# Ranking antibody Fv variants against a Sel1 domain protein

The target is Sel1 domain protein repeat-containing protein.

Target sequence: MGKYFLREREIAEPDAANAWFAYAEGHGMDIPKAISIWEDAATQEGADSRRAVGQAGIRIDLADTGHPGLRPESRDG

Starting Fv, numbered sequentially along each chain: VH: EVQLVQSGAEVKKPGSSVKVSCKASGYRFRFNYISWVRQAPGQGLEWMGEIDAGDGDTYYAQKFQGRVTITADESTSTAYMELSSLRSEDTAVYYCARSHLGLPDLFDYWGQGTLVTVSS VL: NFMLTQPHSVSESPGKTVTISCTRSSGSIGSNFVQWYQQRPGSAPTTVIWRNDKRYSGVPDRFSGSIDSSSNSASLTISGLKTEDEADYYCQSFDSSLGVHVFGGGTKLTVL

Predicted structure:
Amino acid sequence: MGKYFLREREIAEPDAANAWFAYAEGHGMDIPKAISIWEDAATQEGADSRRAVGQAGIRIDLADTGHPGLRPESRDG
Amino acid sequence: EVQLVQSGAEVKKPGSSVKVSCKASGYRFRFNYISWVRQAPGQGLEWMGEIDAGDGDTYYAQKFQGRVTITADESTSTAYMELSSLRSEDTAVYYCARSHLGLPDLFDYWGQGTLVTVSS
Amino acid sequence: NFMLTQPHSVSESPGKTVTISCTRSSGSIGSNFVQWYQQRPGSAPTTVIWRNDKRYSGVPDRFSGSIDSSSNSASLTISGLKTEDEADYYCQSFDSSLGVHVFGGGTKLTVL
Repeated sequence: MGKYFLREREIAEPDAANAWFAYAEGHGMDIPKAISIWEDAATQEGADSRRAVGQAGIRIDLADTGHPGLRPESRDG
Repeated sequence: EVQLVQSGAEVKKPGSSVKVSCKASGYRFRFNYISWVRQAPGQGLEWMGEIDAGDGDTYYAQKFQGRVTITADESTSTAYMELSSLRSEDTAVYYCARSHLGLPDLFDYWGQGTLVTVSS
Repeated sequence: NFMLTQPHSVSESPGKTVTISCTRSSGSIGSNFVQWYQQRPGSAPTTVIWRNDKRYSGVPDRFSGSIDSSSNSASLTISGLKTEDEADYYCQSFDSSLGVHVFGGGTKLTVL
């Protein structure tokens, strides 16, 4: 199960989806397209879709990263 | 592509039960609701109830409380609606419809419908 | 615990404008988003308008939706009416007091 963050706070997937749909609608995106991007962002092949939802402040850490023991997110810079 | 494919037409006798299936594909089943909506011949759409496909929580219209049971099986991405104690007034086309948990108010995809005929 | 009331039928000539009303019986029409669905004979419903006034993907510009607090109603307006618009139309909203969805009774649109 992937993890979902809004402005780096972990939130439930439905709340993240709602935030993305609101952002997409507010920027004139067709709602079926916004839904398709959201579904694609949860796949390994969905890097472009994850970048798109990142515009709304949303980060998705996939359940299988291929790097055992790594934390999904560290922004301390 | 999103698809909702329902089981075939059924003919039932009064007093029996019917169970209609709705197999989903093209999306993450567990992050969506499945609603059941029926339509008697020449009549309007009537919402019967829905299930959160992820946690199994169900919501029913008061009219159907006690006669309808909605279930979901995530392993097969299939929702089911069972209506018991059938009467001739239950003759209708039964639709399943999806809404994303993030857009619970919008039914964006519908199954093709399943005709259930209740006759003696 | 509210109902949505629609006229049973409306008719109008090609090229004209028709408005289908959806009146809410209790509570404010603005309290819950209104969706509109089109259903052609023998087919499942399809989305026309969502969240009061947003056209769904692929829906022509001649379809529009609105709400009016003074009459406590939603409206679907179809301008430049075409024979292909002949269908049944349903409004739908969420009854937050019961946690249930509510459909209007449906309106048969005839294009003559």

All structures and binding effects here are computed predictions, and experiments might show something different.

Candidate 1. VH L103->I moves the branch point of a hydrophobic side chain in CDR-H3. The starting Fv, which serves as the working design, has no reliable pose on the target, so L103 has no contacts to assign. Swapping in isoleucine is predicted to make the Fv a weaker binder. The pose remains uncertain and offers no explanation, and leucine stays.

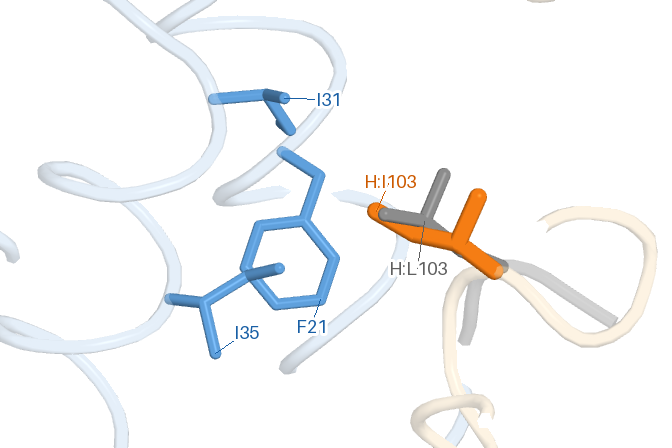
VH L103->I is shown with target F21, I31 and I35, with the old side chain in gray, the new one in orange and target residues in blue. Throughout, dashed lines are the polar contacts of just the one model drawn; the text follows the consensus of the predictions, so the two can differ.

Candidate 2. VH G54->S + VL W50->Y adds a small polar side chain to CDR-H2 and shrinks a framework aromatic. Neither old residue has a known partner. Compared with the working design, this candidate shows a predicted loss of affinity. It cannot be placed with confidence either, and the cost could come from either edit, so both are dropped.

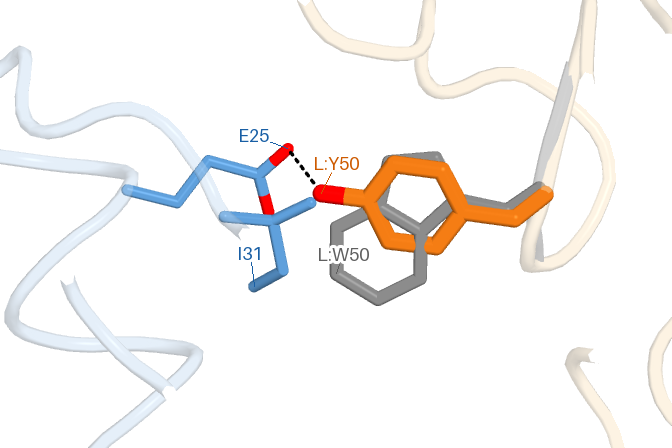
VL W50->Y is shown with target E25 and I31, with the old binder laid onto the new pose.

Candidate 3. VH R30->V + VH L103->I removes a positive charge from CDR-H1 and repeats the isoleucine edit, with the old contacts again undefined. Against the working design, the pair likely loses on predicted binding and is set aside. No dependable pose emerges. Since I103 also loses alone, the result says little about V30.

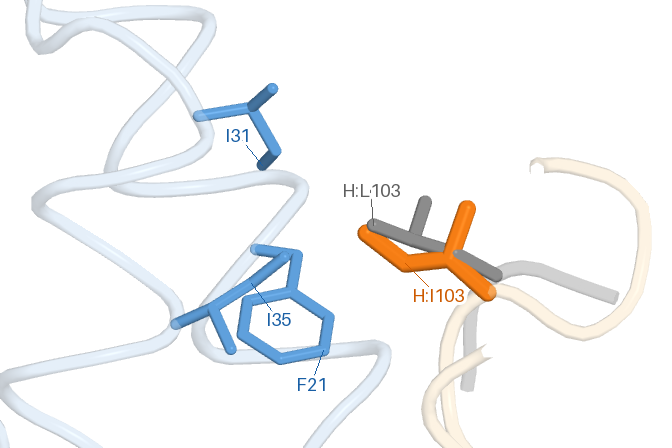
VH L103->I is shown with target F21, I31 and I35.

Candidate 4. VH H100->I + VH G102->Y adds hydrophobic surface and bulk at two CDR-H3 positions whose contacts are unresolved. Swapping in the pair is expected to weaken binding. The complex is still too uncertain to suggest why, and neither edit is kept.

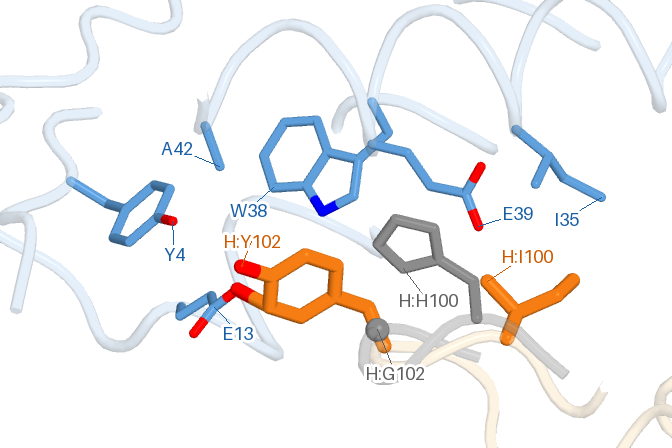
VH H100->I + VH G102->Y is shown with target Y4, E13, I35, W38, E39 and A42, with the old binder laid onto the new pose.

Candidate 5. VH L101->R replaces a CDR-H3 leucine that has no assignable partner with a long, positively charged side chain. Compared with the working design, the candidate shows a predicted gain in affinity and takes its place. The Fv now has a credible pose, in which R101 rests against target P14. Arginine plausibly suits this area because its aliphatic stem can lie against the proline while its charge complements nearby target E13.

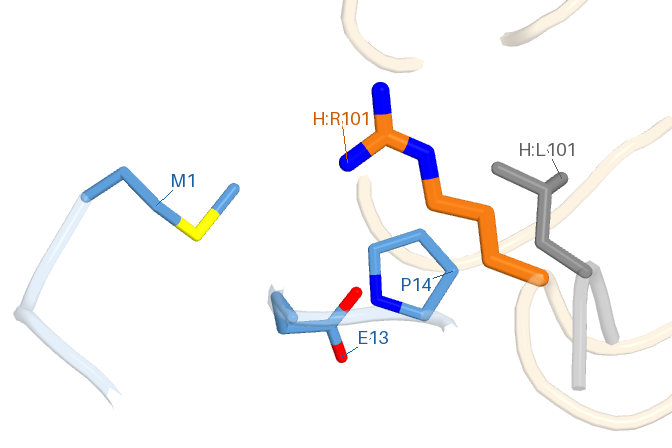
VH L101->R is shown with target M1, E13 and P14.

Candidate 6. VH R28->T shortens a CDR-H1 residue that lies against target E39. The edit likely beats the working design on predicted binding and is carried forward. T28 makes a backbone hydrogen bond with E39. Elsewhere, VH R30 meets target M1, VH F31 meets target E13 and VH R101 forms a salt bridge with that glutamate, while VL R51 loses a hydrogen bond to target N18. The smaller residue may let the loop seat better, outweighing the loss of a positive charge beside an acid.

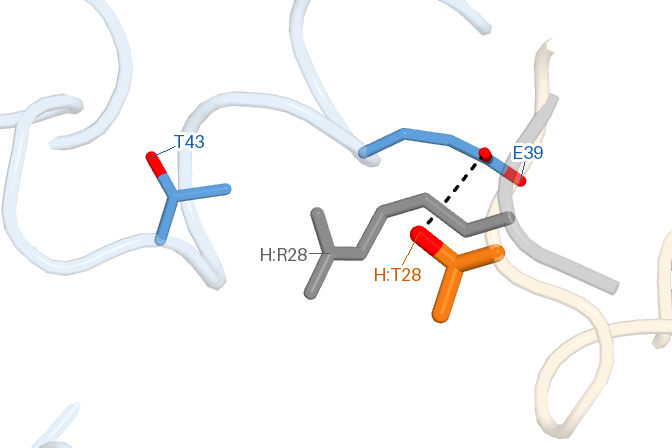
VH R28->T is shown with target E39 and T43.

Candidate 7. VH R101->G + VH D108->I removes two charges from CDR-H3. R101 pairs with target E13 and leans on target P14, whereas D108 only grazes target I35. Swapping in both is predicted to leave a far weaker binder, so they are rejected. The pose becomes unreliable again. Losing the arginine is a plausible cause, given candidate 5, but its effect cannot be separated from that of I108.

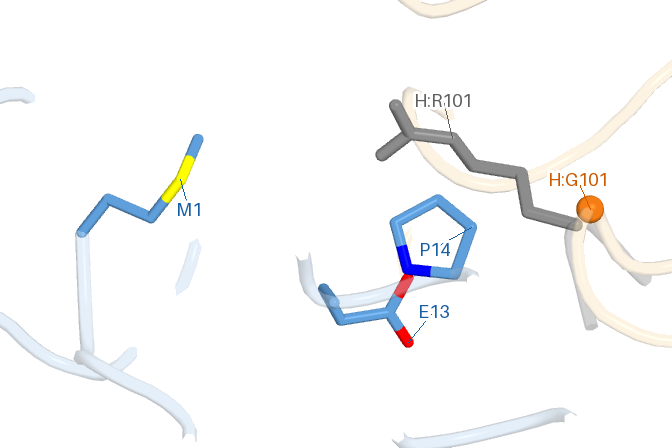
VH R101->G is shown with target M1, E13 and P14.

Candidate 8. VH R30->F + VH R98->K changes a CDR-H1 arginine that touches target M1 and another, at the base of CDR-H3, that brushes target I35 and E39. Relative to the working design, the pair brings a computed gain in affinity, and both edits are kept. Neither new residue holds a lasting target contact, but VH T28, F31 and H100 all gain packing against target E39. The benefit may therefore be indirect, arising from how the loops sit.

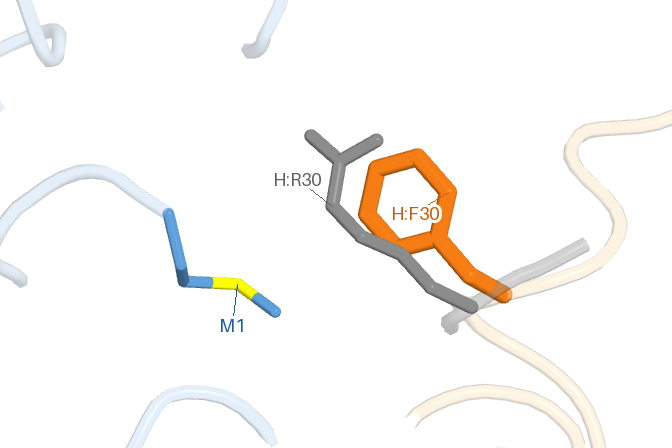
VH R30->F is shown with target M1.

Candidate 9. VH F30->R restores arginine while retaining VH K98. The phenylalanine has no consistent target partner in this pose. Against the working design, the reversal likely loses on modelled binding, so F30 stays. Arginine finds no stable partner either, and VH H100 loses its packing against target E39. This isolates a contribution from F30, perhaps in supporting the neighbouring loops, and leaves the value of K98 open.

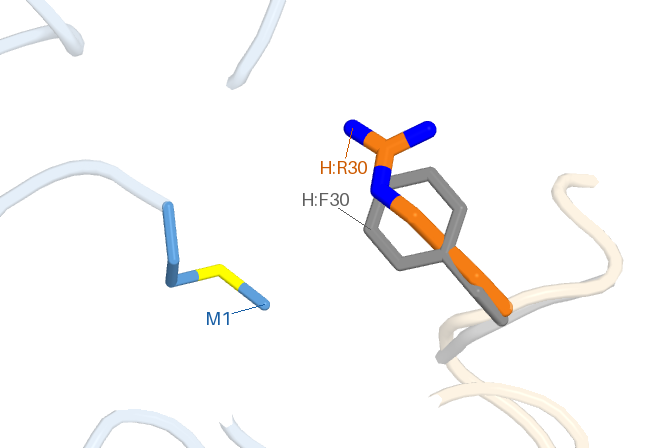
VH F30->R is shown with target M1.

Candidate 10. VL G99->H puts an imidazole side chain on a CDR-L3 position that makes no sustained target contact. Swapping in histidine is predicted to give a stronger binder, which becomes the working design. H99 does not engage the target steadily either, but the pose shifts. The contacts do not explain the gain, although replacing a flexible glycine could alter the loop's shape.

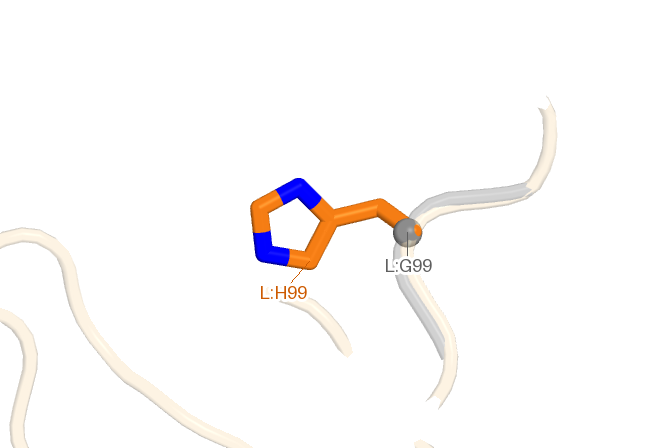
VL G99->H is shown with the old binder laid onto the new pose and no target residue near enough to draw.

Candidate 11. VH G102->S adds a small side chain where CDR-H3 skims target P14, A17, N18 and F21. Compared with the working design, the candidate shows a large predicted loss of affinity, and glycine stays. S102 hydrogen bonds to target E13 and W38, and the pose moves. VH H100 and D108 gain contact with target I35, and VL R51 bonds to target N18. However, packing is lost between VH F31 and target E13, VH H100 and target F21, and VH R101 and target P14. Even serine seems too large to preserve the loop's fit, despite the added hydrogen bonds.

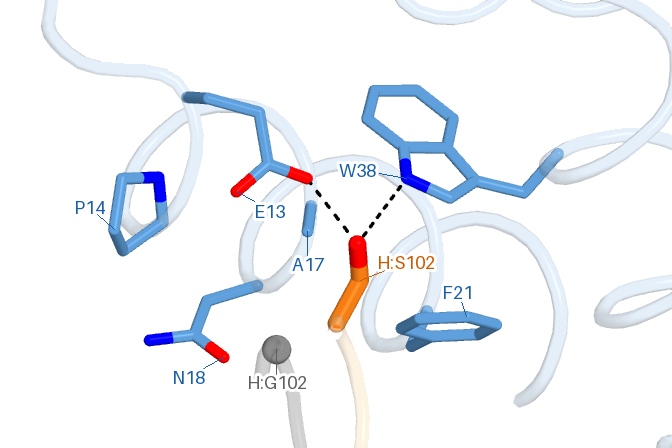
VH G102->S is shown with target E13, P14, A17, N18, F21 and W38.

Candidate 12. VH Y27->T + VH N32->D alters two CDR-H1 residues around target E39, which Y27 touches lightly and N32 holds by a hydrogen bond. Against the working design, the pair likely loses heavily on predicted binding and is discarded. T27 gains a hydrogen bond to E39, but VH T28 loses one, and D32 puts a negative charge beside that glutamate. This repulsion is the likeliest cause, though the edits are not tested separately. A regained salt bridge between VH R101 and target E13 does not compensate.

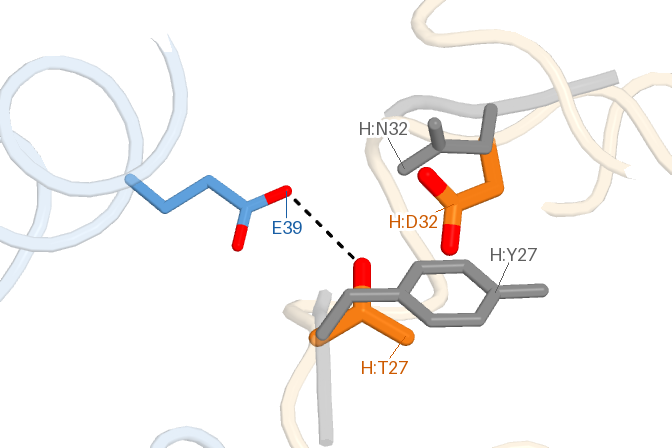
VH Y27->T + VH N32->D is shown with target E39.

Candidate 13. VH L103->K introduces a charge where the CDR-H3 leucine nestles among target F21, I31 and I35. Swapping in lysine is expected to make the Fv a much weaker binder, so leucine remains. No trustworthy pose is found, probably because this hydrophobic patch cannot repay the cost of stripping water from a charged amine. The loss with isoleucine in candidate 1 hints that shape matters too, though that comparison lacks a reliable structure.

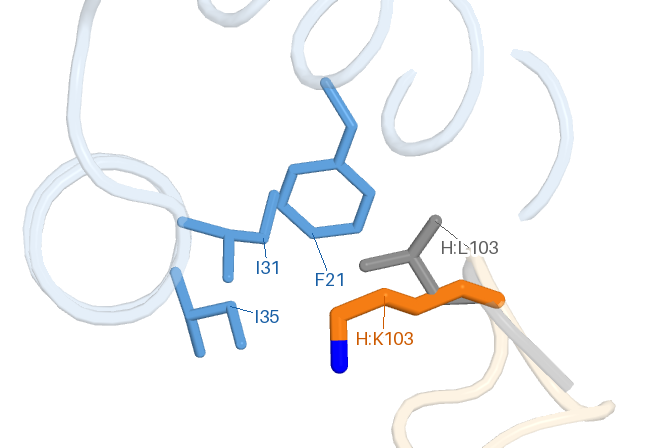
VH L103->K is shown with target F21, I31 and I35.

Candidate 14. VH H100->T shrinks a CDR-H3 residue that contacts both target F21 and E39. Beside the working design, this candidate shows a large computed drop in affinity and is not kept. In a shifted pose, T100 touches target I35 and E39 and hydrogen bonds to the latter, but leaves F21. VH K98 gains a salt bridge to target E39, VH D108 meets target I35 and VL R51 bonds to target N18. Meanwhile, VH T28 loses packing and a hydrogen bond with E39, and VH F31 parts from target E13. The histidine ring appears to maintain an arrangement that the new contacts cannot replace.

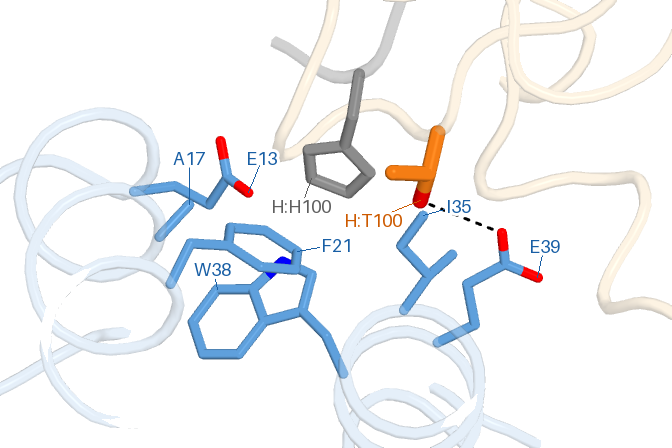
VH H100->T is shown with target E13, A17, F21, I35, W38 and E39.

Candidate 15. VH F31->L + VL W50->Y trims two aromatics. F31 in CDR-H1 lies against target E13, E39 and A42, and framework W50 covers target E25 and I31. The pair likely ties on predicted binding, so the working design is unchanged. L31 retains only E13, while Y50 keeps both partners and adds a hydrogen bond to E25. VH R101 gains a salt bridge to target E13, VL R51 a hydrogen bond to target N18, and VL S57 packing with target D30. VH L103 loses target I35, and VL K54 loses its salt bridge to target E25. These gains and losses may simply cancel.

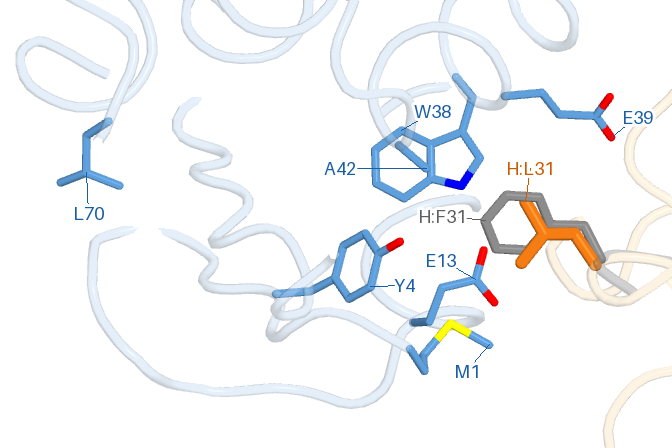
VH F31->L is shown with target M1, Y4, E13, W38, E39, A42 and L70.

Candidate 16. VH G102->F + VL Y56->D adds a ring to CDR-H3 and trades one for an acid in CDR-L2. G102 lightly contacts target P14, A17, N18 and F21, while Y56 rests on target I31 and P32. Swapping in the pair is predicted to weaken binding greatly, and both edits are dropped. The Fv can no longer be placed reliably. Phenylalanine probably crowds a spot unsuited even to serine, and aspartate is a poor match for a nonpolar surface, so either could be responsible.

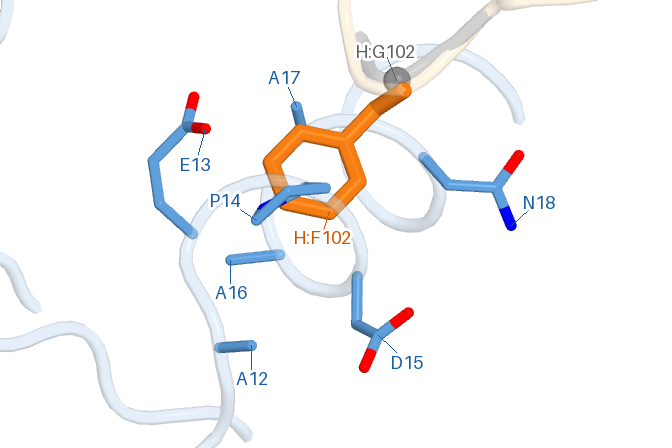
VH G102->F is shown with target residues A12 through N18, with the variant laid onto the earlier design's pose.

The best design overall is candidate 10, which carries VH R28->T + VH R30->F + VH R98->K + VH L101->R + VL G99->H. Its predicted binding is far better than that of the starting Fv, and its interface is modelled with confidence.

Final sequence: VH: EVQLVQSGAEVKKPGSSVKVSCKASGYTFFFNYISWVRQAPGQGLEWMGEIDAGDGDTYYAQKFQGRVTITADESTSTAYMELSSLRSEDTAVYYCAKSHRGLPDLFDYWGQGTLVTVSS VL: NFMLTQPHSVSESPGKTVTISCTRSSGSIGSNFVQWYQQRPGSAPTTVIWRNDKRYSGVPDRFSGSIDSSSNSASLTISGLKTEDEADYYCQSFDSSLHVHVFGGGTKLTVL

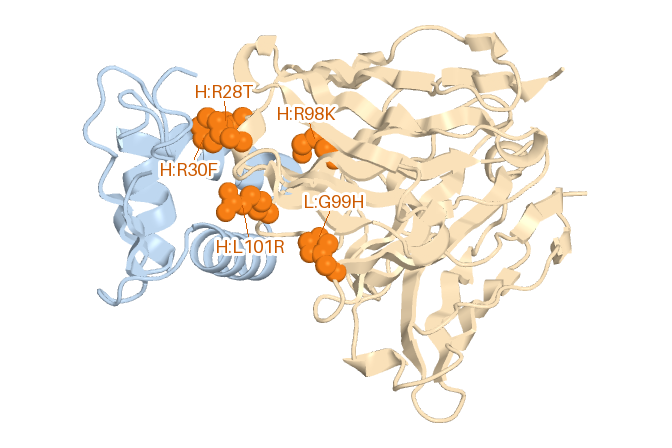
The whole final complex is shown with the target in pale blue, the binder in pale orange and the side chains that differ from the start as orange spheres.

The predictions favor a binder that surrounds target E39 with neutral hydrogen bonding groups and rings. VH T28 and N32 supply the bonds, while VH F31 and H100 supply packing. The hydrophobic patch of target F21, I31 and I35 is best served by leucine at VH 103, with VH H100 also reaching F21. Between those two CDR-H3 positions, the preferred residues are arginine at VH 101, beside target P14, and glycine at VH 102, where room appears scarce.

On the light chain, the modelled interface uses the aromatics VL W50 and Y56 around target I31, a salt bridge from VL K54 to target E25, and a hydrogen bond from VL S57 to target D30. The predictions also favor VL H99, which seems to act indirectly, and VH F30. In the final pose F30 touches target R71, with which VH G54 makes a backbone hydrogen bond.

The predictions argue against a charge at VH 103, a side chain at VH 102, a smaller residue at VH 100 and, probably, an acid beside target E39. They favor preserving the fit of the loops over adding hydrogen bonds at the expense of existing packing.